# Side-chain choices for a minibinder against a winged helix protein

The target is a winged helix DNA-binding domain-containing protein from Planctomycetota, and the sequence may be just one domain of it.

Target sequence: MTAPRAHDAIDETIHQRTRLAIMAALAGVESLDFNELKAELGLTDGNLSTHAAALERVGYVKVHKRFVGRKPRTTIAMTATGRRAMERYIRSLERILVKAR

The binder is an 85-residue minibinder that starts as: RSEEDLTEEEREAIMPAIIGRALAFAARVLLAHIRRYRRDGPGAEGGEETASNIRLYTRILRTVLEAAPFSPGVIREVQAILALV

This is the structural model for those sequences.
Amino acid sequence: MTAPRAHDAIDETIHQRTRLAIMAALAGVESLDFNELKAELGLTDGNLSTHAAALERVGYVKVHKRFVGRKPRTTIAMTATGRRAMERYIRSLERILVKAR
Amino acid sequence: RSEEDLTEEEREAIMPAIIGRALAFAARVLLAHIRRYRRDGPGAEGGEETASNIRLYTRILRTVLEAAPFSPGVIREVQAILALV
Repeated sequence: MTAPRAHDAIDETIHQRTRLAIMAALAGVESLDFNELKAELGLTDGNLSTHAAALERVGYVKVHKRFVGRKPRTTIAMTATGRRAMERYIRSLERILVKAR
Repeated sequence: RSEEDLTEEEREAIMPAIIGRALAFAARVLLAHIRRYRRDGPGAEGGEETASNIRLYTRILRTVLEAAPFSPGVIREVQAILALV
């Protein structure tokens, strides 16, 4: 049977290795420094910037830019919308795994 | 029937070392939440949010860890912390 169920659709914005990694790291923290997240996940500046922008475009994270003195400082946090989307994504993945077992 | 279990895109999204590093980091964050919850108790200010974060990280870790073959070190570290939940 191939008819879709309401929760079978995988969220393609989250279902990408770098974006999933970002969401997983952010899920239970208030925010992370951009450079700290980059170091923790082993990403380049460009890779993190591109995927964070994609997540921000859909409202799953918020990027906050400020200056500490003359130095730019960027933090990133998961939004309430992003948290709900991550929860739905995990349920979708669980159902795929259950069908496989 | 591993090929039908996950699409090629699903496998590519889950598999690599980047996700393994994220799971190890998430496990350390989960441990911090567990320690806070045990220290402060469920009735403390922020206790419900801490419990919610414990539940969310636990679900993320269990689900993603099962979805792909991660290194034995990642698996052992994450499972040791999950055993505290």

The target site takes in helical residues between R17 and A25, the loop around G28, the stretch from A39 to L43, and a helical face running from R83 to L97. All structures and outcomes here are computational predictions, not measurements. Each design is compared with the incumbent, meaning the best design so far.

## Design 1: L56D

Variant L56D is predicted to lower affinity. In the binder's second helix, L56 rests against target A27 and R83. Aspartate instead forms a salt bridge with target R91, and the binder sits differently. The charge pair apparently does not make up for the lost nonpolar packing, and leucine stays.

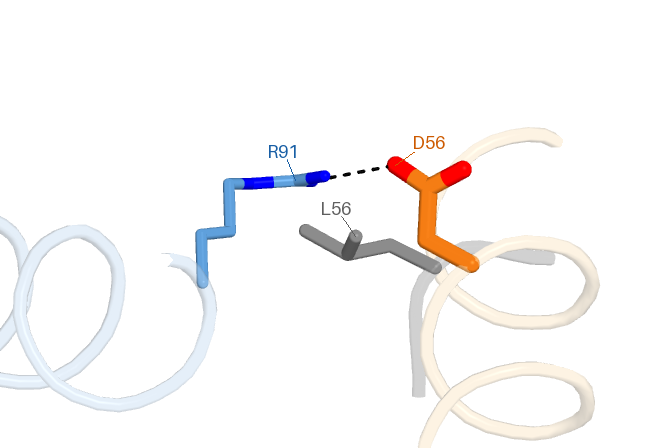
L56D beside target R91, with the old binder laid onto the new pose, the old side chain gray, the new one orange and the target residue blue. Only one of the repeated predictions is pictured each time, with dashes for its possible hydrogen bonds; the text counts only contacts that most of the models share.

## Design 2: M15E

Built from the incumbent, the M15E variant is predicted to be the stronger binder. Neither methionine nor glutamate holds a consistent target contact from this first-helix position, so the contacts here do not explain the gain. M15E is carried forward.

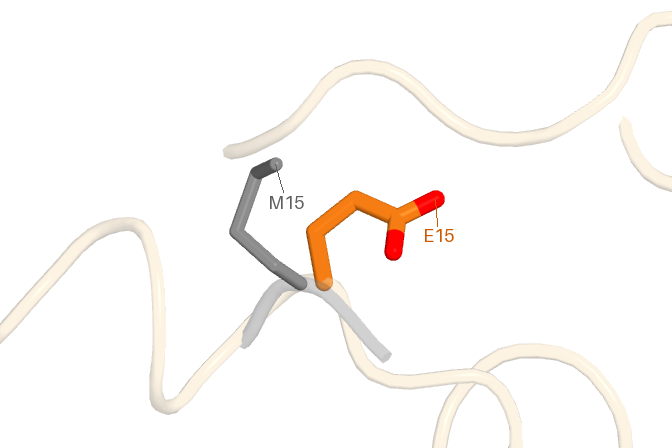
M15E, with no target residue near enough to be drawn.

## Design 3: P16N

In the P16N variant, modelled binding is stronger than in the incumbent. Both residues only graze target R17. Proline lacks a backbone amide hydrogen and restricts helix geometry, so replacing it may let the first helix settle better. P16N joins M15E in the incumbent.

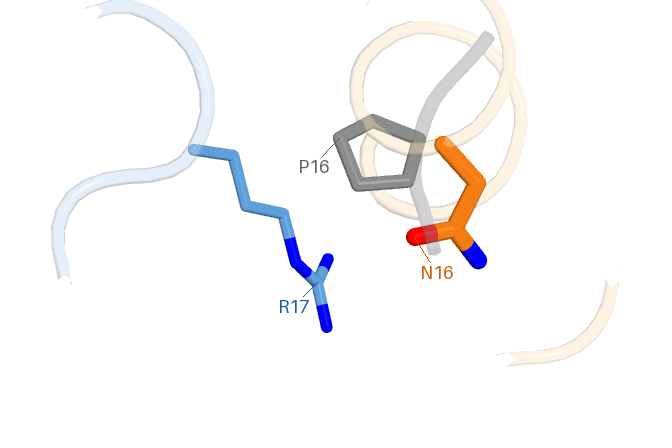
P16N beside target R17.

## Design 4: I60R

With I60R, the complex is expected to form far less readily. I60, in the binder's second helix, lies against target M86 and I90, while the arginine variant cannot be placed reliably. A long, charged side chain probably fits this hydrophobic patch poorly. Isoleucine stays.

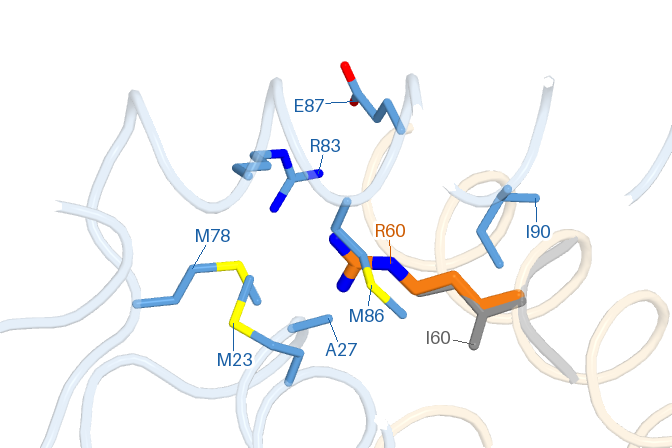
I60R laid onto the earlier pose, among target residues including A27, M86 and I90.

## Design 5: L56F

L56F is expected to leave the strength of the complex about unchanged. The incumbent's leucine touches target R83, and phenylalanine also reaches A27, M86 and E87. Taken with L56D, this suggests that nonpolar character matters more here than extra surface. The incumbent stands.

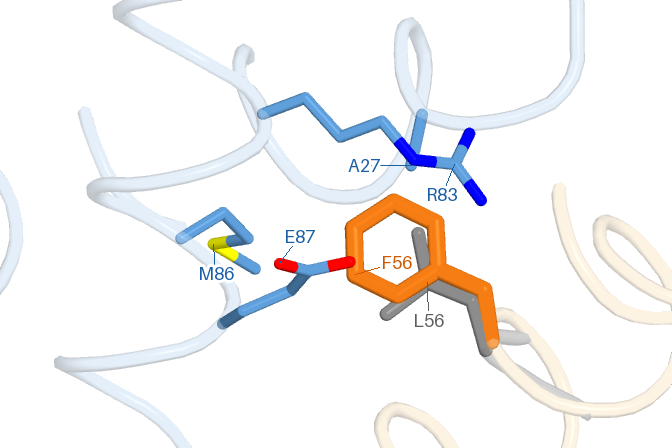
L56F with target A27, R83, M86 and E87.

## Design 6: R21L

Variant R21L is predicted to reduce affinity. From the binder's first helix, R21 hydrogen-bonds to the backbone of target A39, E40 and L41, where a helix ends. Leucine's side chain cannot donate such bonds, and it meets target R17, L20 and A21 in an altered pose. Losing that polar anchor is the likely cost, and arginine stays.

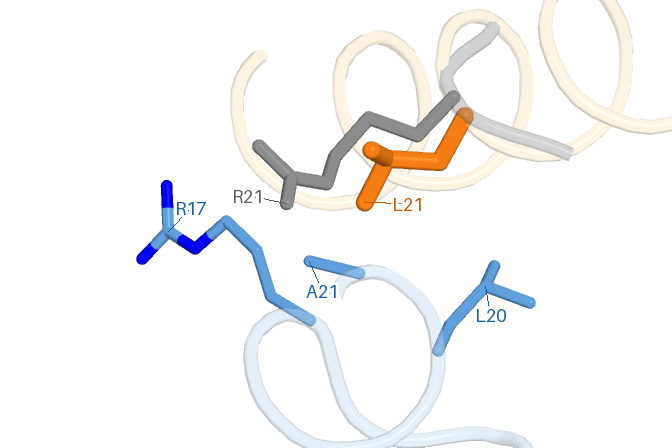
R21L with target R17, L20 and A21, the old binder laid onto the new pose.

## Design 7: R21M

The R21M variant, made from the same incumbent, is predicted to be a far weaker binder. The pose changes again, with methionine against target R17, L20 and A21 and the backbone hydrogen bonds gone. Length and flexibility seem no replacement for arginine's guanidinium group, though the contacts do not explain why methionine fares worse than leucine. The substitution is dropped.

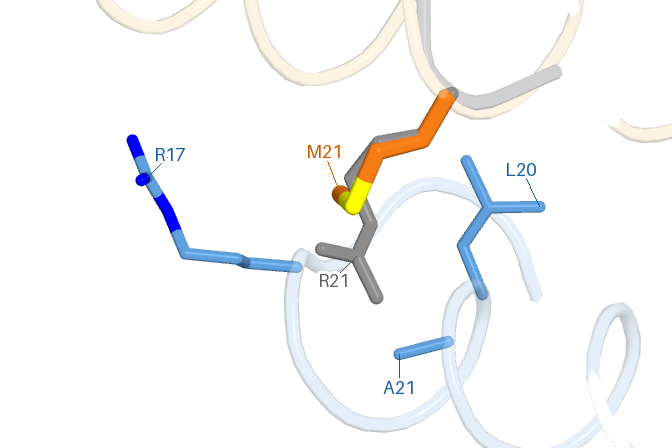
R21M with target R17, L20 and A21, the old binder laid onto the new pose.

## Design 8: E15Y

In the E15Y variant, computed binding is far weaker than in the incumbent. With N16 now in place, the binder's E15 lies against target R17 and forms a salt bridge with it. The tyrosine variant has no dependable binding pose, plausibly because a bulky, neutral ring cannot supply that charge pairing. Glutamate stays.

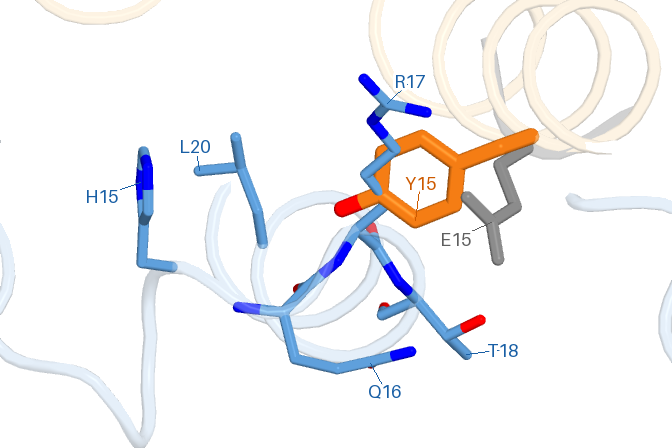
E15Y laid onto the earlier pose, near target H15, Q16, R17, T18 and L20.

## Design 9: R59G

If the binder takes R59G, its complex is predicted to form much less readily. R59, in the second helix, leans on target I90 and makes a salt bridge with E94, despite the like charge of target R91 nearby. With glycine, the binder's placement becomes uncertain. Either the lost side chain or glycine's tendency to loosen helices could be responsible. The incumbent stands.

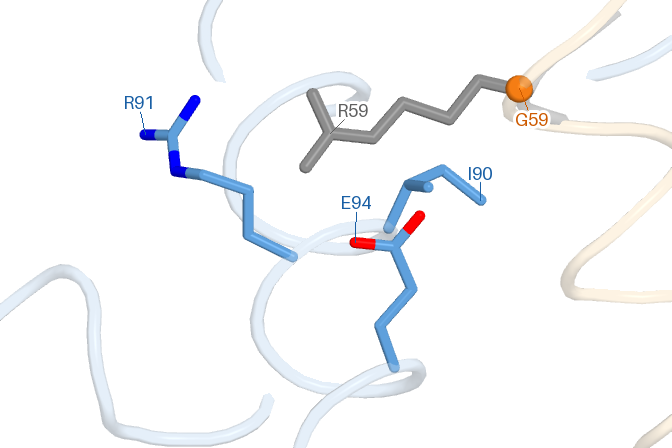
R59G laid onto the earlier pose, with target I90, R91 and E94.

## Design 10: I60Y

I60Y is expected to weaken the complex greatly. Tyrosine keeps the contacts with target M86 and I90 and adds A24, while the binder's Y57 shifts a hydrogen bond from the backbone of target A25 to that of A27. Together with I60R, this suggests a snug hydrophobic site that resists larger, more polar residues. Isoleucine is retained.

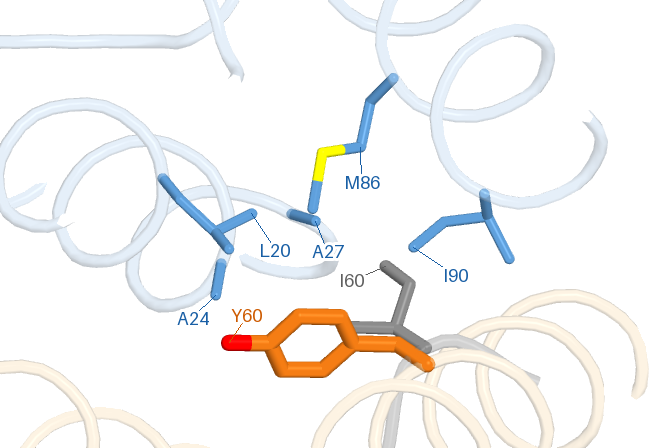
I60Y with target L20, A24, A27, M86 and I90.

## Design 11: Y57L

Variant Y57L is predicted to enhance affinity. In the binder's second helix, Y57 hydrogen-bonds to the backbone of target A25 and G28 and rests on A27 and G28. Leucine keeps only the A27 contact, while binder V29 gains one with target G28. A smaller aliphatic residue may let the target loop nestle more comfortably against both helices. Y57L is carried forward.

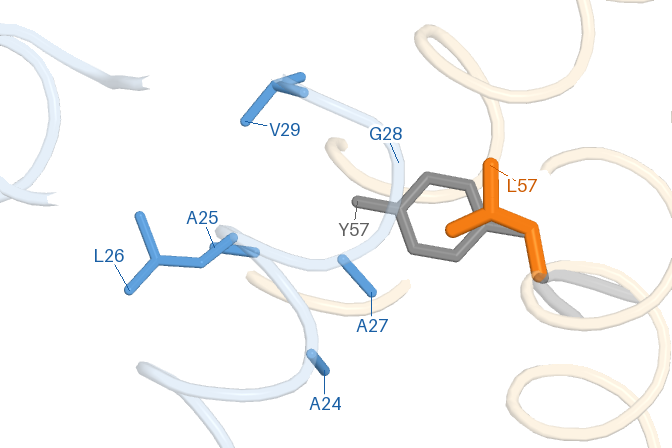
Y57L beside target residues A24 through V29.

## Design 12: R59H

Built from the new incumbent, the R59H variant is predicted to bind about equally well. Histidine touches target I90, R91 and E94, replacing the E94 salt bridge with a hydrogen bond, while binder T63 loses its own hydrogen bond to E94. The salt bridge therefore looks replaceable, but with no gain the incumbent stands.

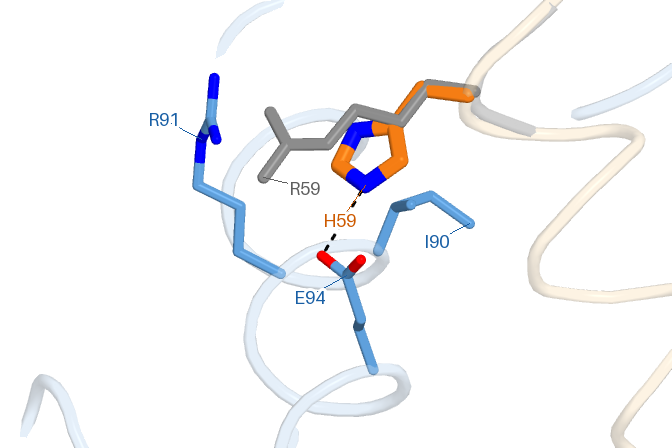
R59H with target I90, R91 and E94.

## Design 13: V29A

In the V29A variant, modelled binding is about as strong as in the incumbent. The binder's first-helix valine touches target G28 and V29, whereas alanine reaches only G28. Binder F25 picks up the contact with target V29, which may compensate, although binder N53 loses its contact with target G28. Valine stays.

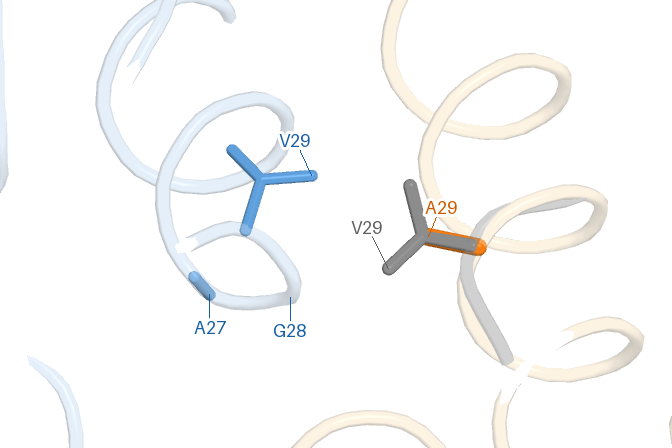
Binder V29A with target A27, G28 and V29.

## Design 14: R28Y

With R28Y, the complex is expected to form about as readily. R28, in the binder's first helix, makes a salt bridge with target E40, while tyrosine finds no lasting partner. That pair seems to contribute little, perhaps because water competes for both charges. The substitution is not kept.

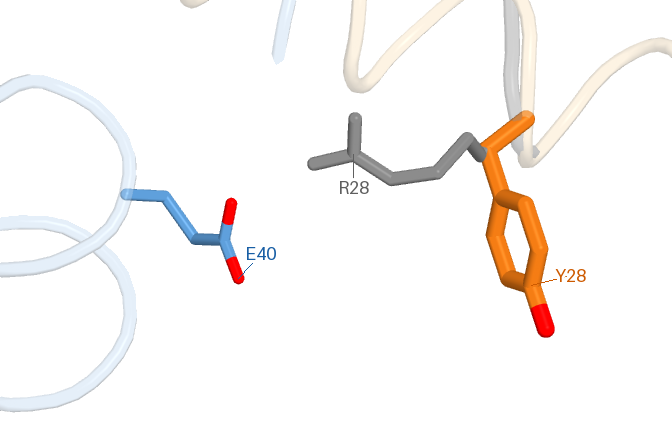
R28Y beside target E40.

## Design 15: R59L

R59L is expected to leave binding essentially unchanged. Leucine still rests on target I90, and binder L56 gains a contact with target E87. The salt bridge to target E94 disappears, as does binder T63's hydrogen bond to it, again suggesting that neither is essential. The incumbent stands.

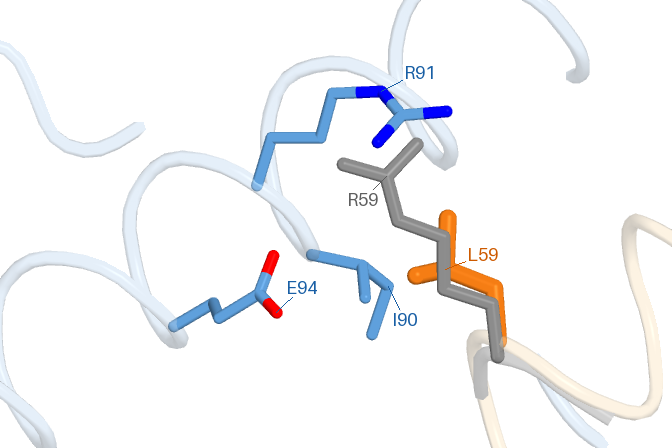
R59L with target I90, R91 and E94.

## Design 16: R59S

Variant R59S is predicted to roughly preserve affinity. Serine only brushes target I90, and both the salt bridge and binder T63's hydrogen bond to target E94 are lost. Since so small a side chain suffices, the R59G result more likely reflects backbone flexibility than missing contacts. Arginine stays.

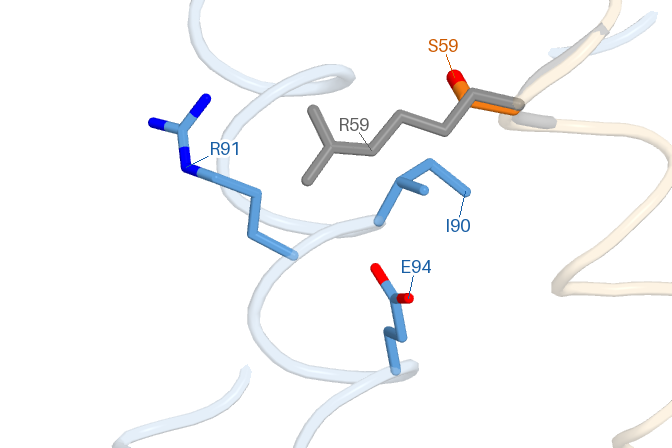
R59S with target I90, R91 and E94.

## The resulting design

The best design carries M15E, P16N and Y57L. It ranks far above the start in predicted binding, and its interface is modelled with confidence.

Final sequence: RSEEDLTEEEREAIENAIIGRALAFAARVLLAHIRRYRRDGPGAEGGEETASNIRLLTRILRTVLEAAPFSPGVIREVQAILALV

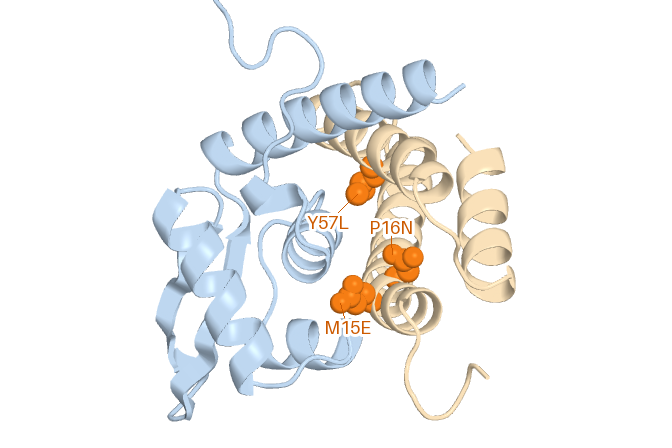
The whole final complex, with the target pale blue, the binder pale orange and the side chains changed by M15E, P16N and Y57L as orange spheres.

## What this target wants from a binder

On the binder's first helix, the predictions favor glutamate at 15 and asparagine at 16, which in the final model engage target R17 through a salt bridge and a hydrogen bond, respectively. They also favor arginine at 21, donating hydrogen bonds to the target backbone from A39 to L41. Binder I18, I19, A22 and F25 add packing, though none was varied.

On the second helix, they favor a nonpolar residue at 56, leucine over tyrosine at 57 beside target A27, and compact, hydrophobic isoleucine at 60 against target M86 and I90. Binder positions 28, 29 and 59 are more forgiving, and the salt bridges to target E40 and E94 each appear dispensable.

The choices predicted to hurt binding are tyrosine at 15, nonpolar replacements at 21, aspartate at 56, glycine within the helix at 59, and large polar or charged side chains at 60.